# Fitting an antibody to a bacterial maturase

This site on a bacterial maturase mixes positively charged side chains with aromatic rings on a largely helical surface. A binder must cover the rings without leaving buried charges stripped of both water and partners.

Target sequence: MKRRTSRQKYRASLANFRVWSKENRNLPLRLLFGKLNSKLHGYYNYYGLRFNSKSLWDFLYQVERILFKWINSRSQKKSYNWKGFKQLLEEFKVPRPRIAANF

Starting antibody Fv: VH: QVQLVQSGGGVVQPRRSLRLSCAASGFTFSDYDMHWVRQAPGKGLEWVAVIWFNGSEKYYADSVKGRFTVSRDNSKNTLYLQMNSLRAEDTSVYYCAREADLDDDSDTFINGLDTWGQGTLVTVSS VL: QPVLTQPPSASGSPGQRVTISCSGSSSNIGGFMVNWYQQLPGTAPKLLIYSDDDRLSGVPDRFSGSKSGTSASLAISGLQSEDEAVYYCAARDYDMPPAFVFGGGTKLTVL

The two are predicted to dock like this:
Amino acid sequence: MKRRTSRQKYRASLANFRVWSKENRNLPLRLLFGKLNSKLHGYYNYYGLRFNSKSLWDFLYQVERILFKWINSRSQKKSYNWKGFKQLLEEFKVPRPRIAANF
Amino acid sequence: QVQLVQSGGGVVQPRRSLRLSCAASGFTFSDYDMHWVRQAPGKGLEWVAVIWFNGSEKYYADSVKGRFTVSRDNSKNTLYLQMNSLRAEDTSVYYCAREADLDDDSDTFINGLDTWGQGTLVTVSS
Amino acid sequence: QPVLTQPPSASGSPGQRVTISCSGSSSNIGGFMVNWYQQLPGTAPKLLIYSDDDRLSGVPDRFSGSKSGTSASLAISGLQSEDEAVYYCAARDYDMPPAFVFGGGTKLTVL
Repeated sequence: MKRRTSRQKYRASLANFRVWSKENRNLPLRLLFGKLNSKLHGYYNYYGLRFNSKSLWDFLYQVERILFKWINSRSQKKSYNWKGFKQLLEEFKVPRPRIAANF
Repeated sequence: QVQLVQSGGGVVQPRRSLRLSCAASGFTFSDYDMHWVRQAPGKGLEWVAVIWFNGSEKYYADSVKGRFTVSRDNSKNTLYLQMNSLRAEDTSVYYCAREADLDDDSDTFINGLDTWGQGTLVTVSS
Repeated sequence: QPVLTQPPSASGSPGQRVTISCSGSSSNIGGFMVNWYQQLPGTAPKLLIYSDDDRLSGVPDRFSGSKSGTSASLAISGLQSEDEAVYYCAARDYDMPPAFVFGGGTKLTVL
């Protein structure tokens, strides 16, 4: 039985996240971020649990950019700049790997 | 088909200004981050600037910061680079490029610059 | 000046395999995916390899990418005269993730 490479799994995870974000972008923000946080915990458990891992920088950056784009494509809803969006992530305690000034 | 068509280059004296344009077609321009990349004659590629899909964020290479301004008009599907206080070392072919990793295509997640304009030459000389 | 280091040139005979290296740091290649661009003479660059090892549609399978640690490689097997070009690696960097940093380019000559 062939296992996907970690890059194939990474790309599949981002593609699935894009579809999820499109389908869920209109949820109330508390519910949206509750579901997001569950998905991120599941991803971290599946791919390794080190929030300070260098390889997770690209994944989290891409996840944040994908969600930012879909949240800002909502008709009839508030649009955010990146600073405001990052404040939402902090408000809802989105799990993050450590950014590696420490590497 | 996805296309970026550039204009606005030319020969200009030092300390003068020039504005480059990059017209997009074949895709929803307002969904994509856009970049400028330059290449001095006989030299390699140098990243210059990015502007995010909605215009909310702009980032610049240190070599151009304070002198160049990237902008976009999503109603005209056009990307711009305003180049002020030009120097001889700004002489380059300037490319606009589309970043693809925010596309709607769920089966393809490309993390790079997937479409480039044809390039426009800017020559800064006395 | 280029953040990523590439050999300035490489060469091979038709049918042979050539490898082009790209050396970075933990802040770029170590944490972000690598892309490769091909620039044929007199043309704009075009994306060849993305996400370390995936070929863009239409790119022959004799082009392959790989990454280990803070270094990446582009391999070209079955070398053909049309492969003569300059090849650039690129990646994001955590100092400014929206940007891309480029290697200095490797001019490939087909002998």

Every structure and binding outcome here is computed, with nothing measured in the lab. HC and LC mark the antibody's heavy and light chains, each numbered sequentially; residues without a prefix belong to the target. Each mutant is built on and compared with the best design so far, and only improvements carry forward.

## HC D105E and LC D54Y

The starting design has no reliable placement on the target, so neither aspartate has known partners. Is predicted binding preserved, improved or reduced following these changes?

Reduced. One acid lengthens and another gives way to a ring, but this mutant also lacks a dependable pose, so contacts offer no explanation.

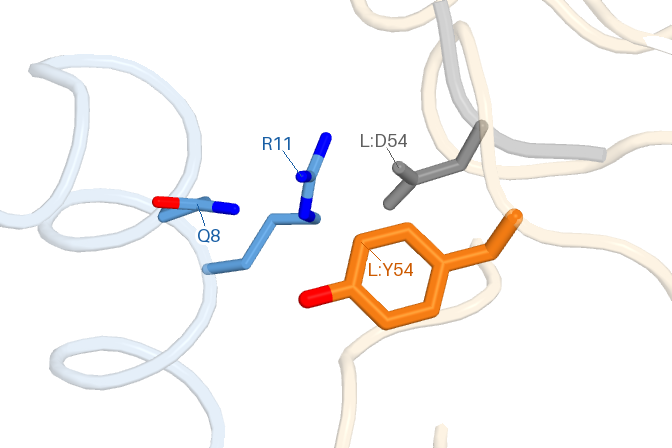
LC D54Y near target Q8 and R11, with the old side chain gray, the new one orange and target residues blue. Throughout, dashed lines are the polar contacts of just the one model drawn; the text follows the consensus of the predictions, so the two can differ.

## HC L102Y and LC P97F

Aromatic rings replace a leucine and a proline whose contacts are likewise unknown. Does predicted binding drop?

Yes, it drops. The placement remains uncertain, as does the cause, and the starting design stays.

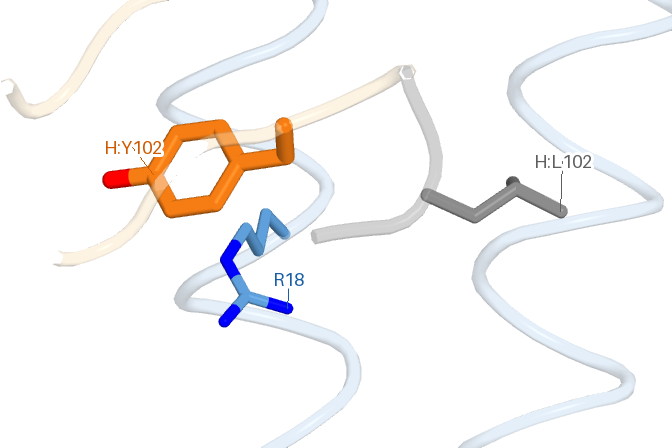
HC L102Y near target R18, with the old binder laid onto the new pose.

## HC W52F, HC F53Y and HC L102Y

None of these CDR-H2 and CDR-H3 residues has established partners. Is the trio of changes predicted to enhance affinity, reduce it or leave it alone?

It enhances predicted affinity and is kept. A credible pose emerges: HC F52 rests against R65, F68 and W82, HC Y53 against F68 and K69, and HC Y102 against A15 and R18. The CDR-H2 rings plausibly suit this patch of aromatics and long basic side chains, though no single change can take the credit.

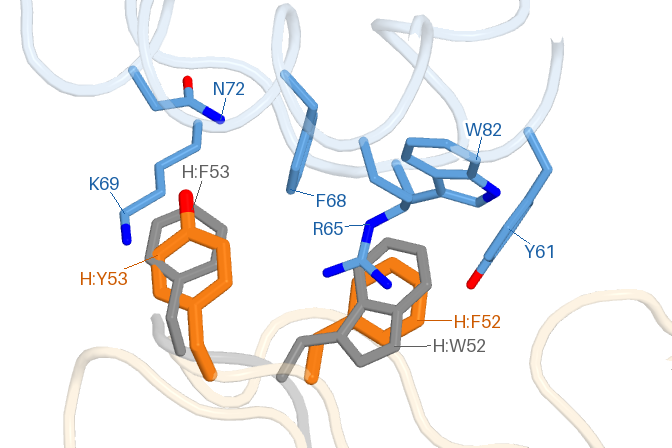
HC W52F and HC F53Y among target R65, F68, K69 and W82.

## LC F32Y

LC F32, which lies against W57 and D58, gains a hydroxyl. Is modelled binding preserved, improved or reduced?

Improved, so the tyrosine stays. It touches the same residues, leaving the gain unexplained by contacts; perhaps a more polar ring suits a position beside a charged group.

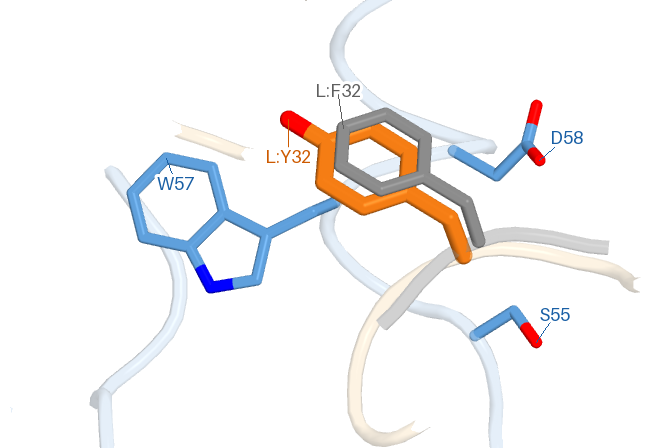
LC F32Y beside target S55, W57 and D58.

## HC Y53F, HC F109Y and LC Y32F

HC Y53 meets F68 and K69, HC F109 meets L14 and I66, and LC Y32 meets W57 and D58. Judge this reshuffling of hydroxyls: does predicted binding drop?

Yes, it drops. All three rings keep their partners, while HC Y109 adds R18, HC S56 reaches N81 and LC D54 reaches R11. These added contacts do not explain the loss, but undoing the favorable LC tyrosine probably contributes.

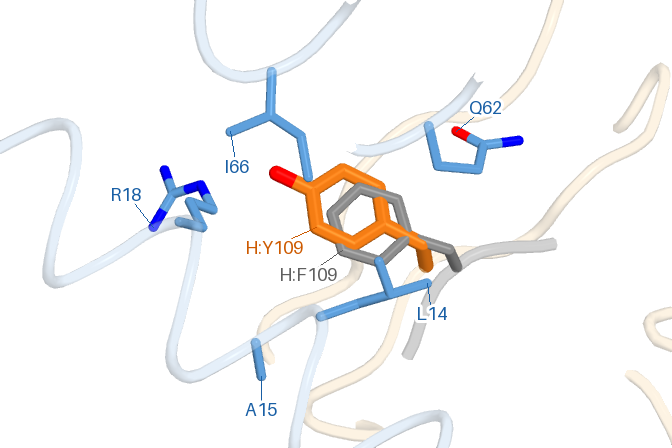
HC F109Y near target L14, R18 and I66.

## HC F52Y, HC Y53R and HC N111E

HC F52 touches R65 and W82, HC Y53 touches F68 and K69, and HC N111 hydrogen-bonds to D58. Would you expect this mutant to be affinity-enhancing, affinity-reducing or affinity-neutral?

Strongly affinity-reducing in the prediction, with no trustworthy pose. Arginine near K69 and glutamate near D58 could each be repelled, though neither is tested alone.

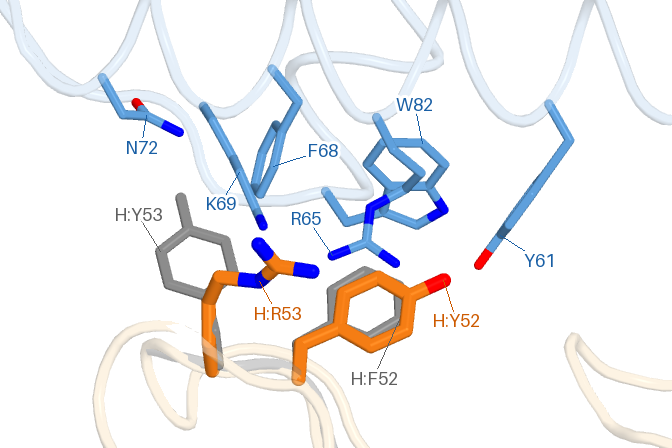
HC Y53R and HC F52Y laid onto the earlier pose, near target R65, F68, K69 and W82.

## HC F52Y, HC E57N and LC D53N

HC F52 sits against R65 and W82, HC E57 leans on W82, and LC D53 forms a salt bridge with R7. Is computed binding preserved, improved or reduced?

Greatly reduced, and the binder can no longer be placed reliably. Neutral asparagine cannot supply the salt bridge, which is one likely cost. HC F52Y, shared with the previous mutant, is also suspect.

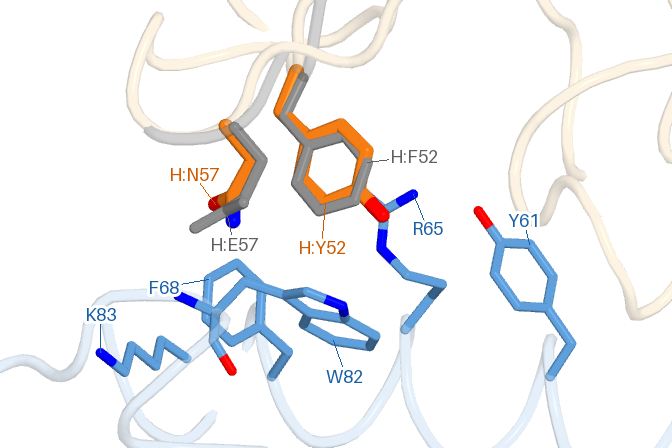
HC F52Y and HC E57N laid onto the earlier pose, near target R65, F68 and W82.

## LC Y32I and LC P98D

LC Y32 covers W57 and D58, while LC P98 rests on Y61. Does modelled binding fall with these changes?

Yes, steeply, leaving no convincing pose. Isoleucine lacks tyrosine's flat face, and aspartate puts charge where proline meets a ring; either could spoil the fit.

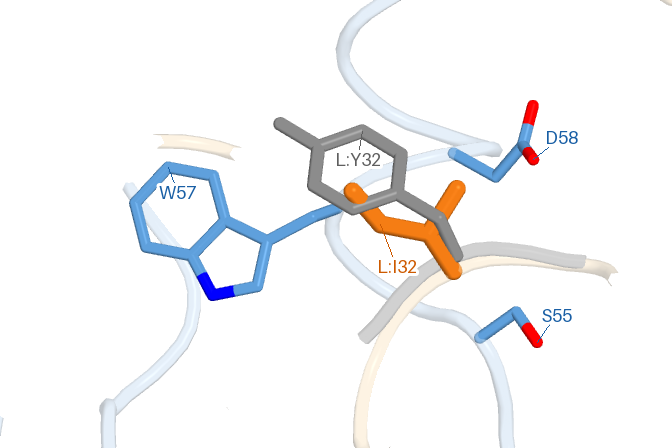
LC Y32I laid onto the earlier pose, beside target S55, W57 and D58.

## HC Y59M

HC Y59 only grazes W82. Categorise its change to methionine: is predicted affinity enhanced, reduced or unchanged?

Enhanced, and the change is kept. HC M59 still only brushes W82, while HC S56 gains contact with N81. A flexible side chain may let CDR-H2 settle more comfortably.

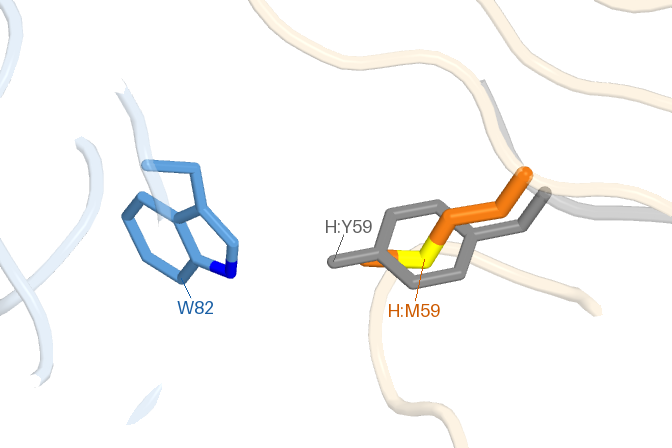
HC Y59M beside target W82.

## HC D107V and HC N111R

In CDR-H3, HC D107 lightly touches A15 and HC N111 hydrogen-bonds to D58. Is predicted binding preserved, improved or reduced?

Sharply reduced. HC V107 finds no lasting partner, and HC R111 lies against Q62 instead of bonding to D58. The binder shifts, and LC M33 loses its contact with S55 and its backbone hydrogen bond to D58. Arginine may be too long here, although valine could share the blame.

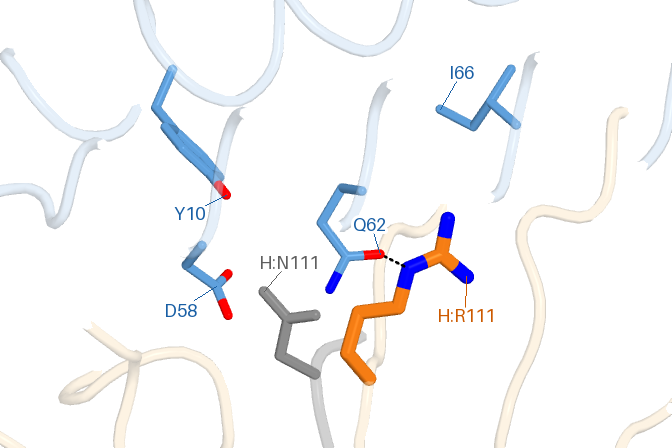
HC N111R among target Y10, D58, Q62 and I66.

## LC G31D and LC D52T

LC G31 hydrogen-bonds, backbone to backbone, with W57 and D58, while LC D52 skims S55. Judge this mutant: does computed binding drop?

Yes, by a wide margin, and the pose becomes uncertain. Replacing glycine with aspartate may obstruct the close backbone approach and repel D58, but its effect is not isolated.

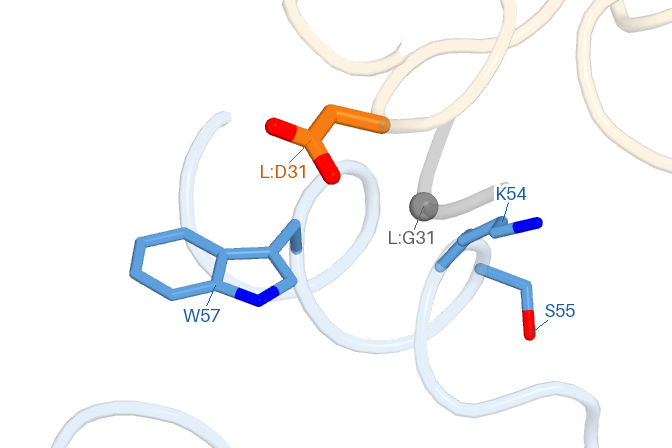
LC G31D near target K54, S55 and W57.

## HC Y53M, HC N111G and LC R92Y

HC Y53 contacts F68 and K69, HC N111 bonds to D58, and LC R92 lies against Y61. Are these changes expected to raise affinity, lower it or be neutral?

They lower predicted affinity greatly, and no reliable placement remains. Disturbing three separate contact points probably costs too much, though their shares are unknown.

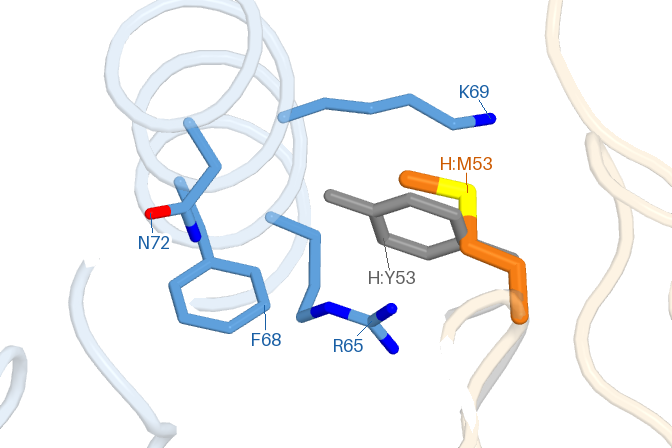
HC Y53M laid onto the earlier pose, near target R65, F68, K69 and N72.

## LC Y32F

LC Y32, set against W57 and D58, loses its hydroxyl. Is modelled binding preserved, improved or reduced?

Reduced. Phenylalanine keeps both neighbors, so the mechanism is unclear, but single changes in both directions now favor tyrosine.

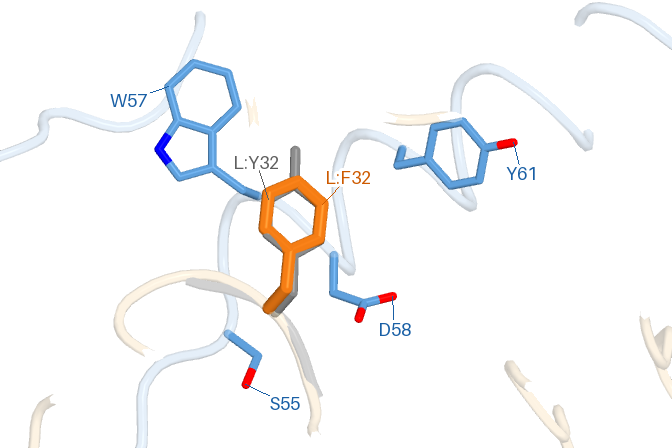
LC Y32F beside target S55, W57, D58 and Y61.

## HC D33M and LC D53E

HC D33 forms a salt bridge with R65, and LC D53 both touches R7 and pairs with its charge. Does predicted binding weaken?

Yes, it weakens. LC E53 keeps R7 and adds a bridge to R3, while HC M33 merely rests against R65. That arginine gains a hydrogen bond from HC Y53 and a bridge to HC D101, but loses HC F52. Removing its original acidic partner may outweigh the gains.

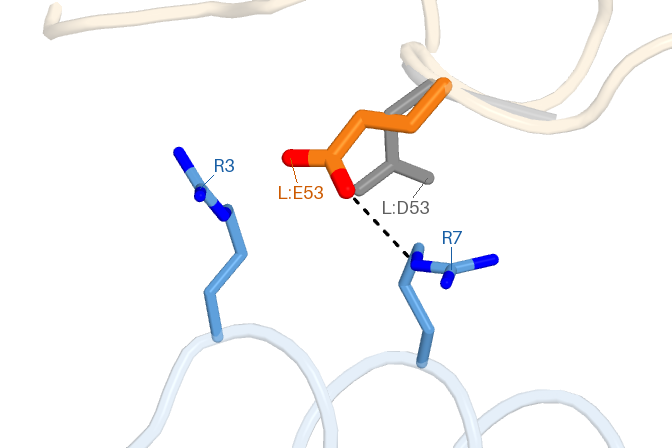
LC D53E near target R3 and R7.

## LC D54H

LC D54 lies against R7 and forms salt bridges with R7 and R11. Categorise histidine here: is it predicted to be affinity-enhancing, affinity-reducing or affinity-neutral?

Markedly affinity-reducing, as modelled. LC H54 touches R11 but makes neither bridge. HC N111 gains contact with Q62, yet backbone hydrogen bonds from HC D31 to K69 and LC M33 to D58 disappear. Negative charge seems important here, consistent with the earlier loss involving tyrosine.

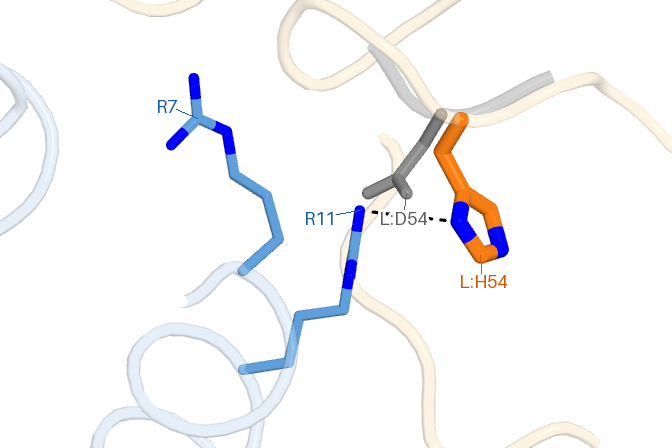
LC D54H near target R7 and R11.

## HC E57D and LC Y94W

HC E57 leans on W82, and LC Y94 on I99. Is computed binding preserved, improved or reduced with a shorter acid and a larger ring?

Improved, and both changes carry forward. HC D57 nestles against N81 and W82 and hydrogen-bonds to the W82 backbone. LC W94 meets W57, and HC M59 now sits against W82. A closer fit at either site could account for the gain.

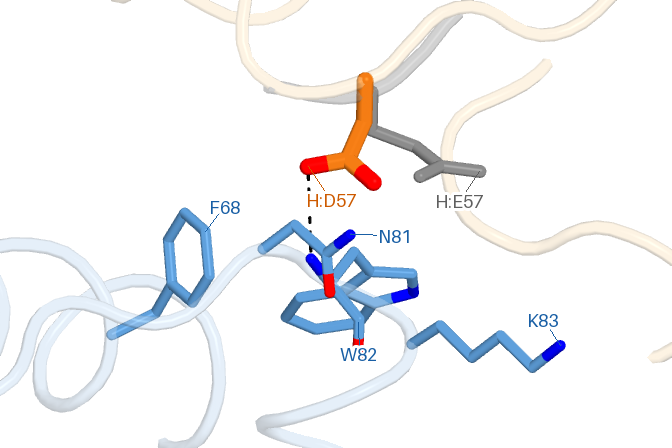
HC E57D near target F68, N81, W82 and K83.

## HC N54R and HC Y102R

HC N54 has no consistent partner, and HC Y102 rests on R18. Judge the double-arginine mutant: does predicted binding drop?

No, it climbs, and both are kept. HC R54 touches N72 and hydrogen-bonds to the Y80 backbone. HC R102 makes a backbone hydrogen bond to R18, bonds to Q62, and lies along I66 and the like-charged R65. HC D103 takes over the K69 salt bridge from HC D101. The new bonds and packing plausibly outweigh the repulsion.

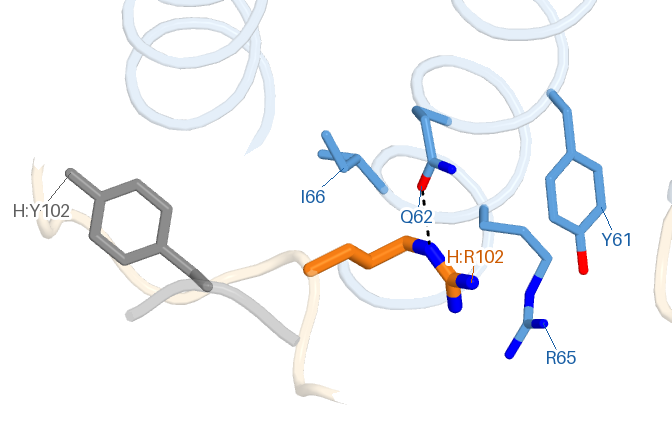
HC Y102R near target Q62, R65 and I66, with the old binder laid onto the new pose.

## What this target wants

The best design overall combines HC W52F, HC F53Y, HC N54R, HC E57D, HC Y59M, HC L102R, LC F32Y and LC Y94W. It is predicted to bind far better than the start, with a confidently modelled interface.

Final sequence: VH: QVQLVQSGGGVVQPRRSLRLSCAASGFTFSDYDMHWVRQAPGKGLEWVAVIFYRGSDKMYADSVKGRFTVSRDNSKNTLYLQMNSLRAEDTSVYYCAREADRDDDSDTFINGLDTWGQGTLVTVSS VL: QPVLTQPPSASGSPGQRVTISCSGSSSNIGGYMVNWYQQLPGTAPKLLIYSDDDRLSGVPDRFSGSKSGTSASLAISGLQSEDEAVYYCAARDWDMPPAFVFGGGTKLTVL

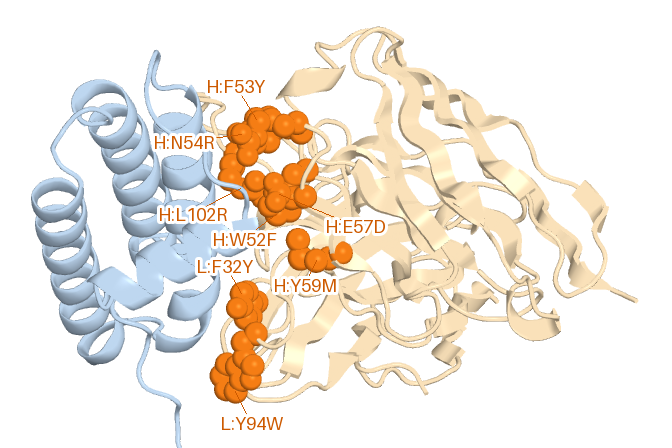
The final complex, with the target pale blue, the binder pale orange and side chains that differ from the start as orange spheres.

The predictions favor acids facing the target's basic residues: HC D33 at R65, HC D103 at K69, LC D53 at R3 and R7, and LC D54 at R11. Arginine can still suit this positive surface where it finds hydrogen bonds, as HC R54 and HC R102 do.

Around the target's rings, they favor close, largely aromatic packing. HC F52, HC Y53 and HC M59 cover the F68 and W82 patch, with HC D57 bonding to the backbone there. LC Y32 and LC W94 meet W57, while LC R92, LC P97 and LC P98 surround Y61. HC F109 covers the nonpolar L14. Near D58, they favor compact HC N111 and backbone bonds from LC G31 and LC M33.

Single changes argue against removing the LC Y32 hydroxyl or the LC D54 charge. Combined changes suggest, less certainly, avoiding a side chain at LC G31, long charged residues at HC N111, tyrosine in place of HC F52, and neutral replacements for HC D33 or LC D53.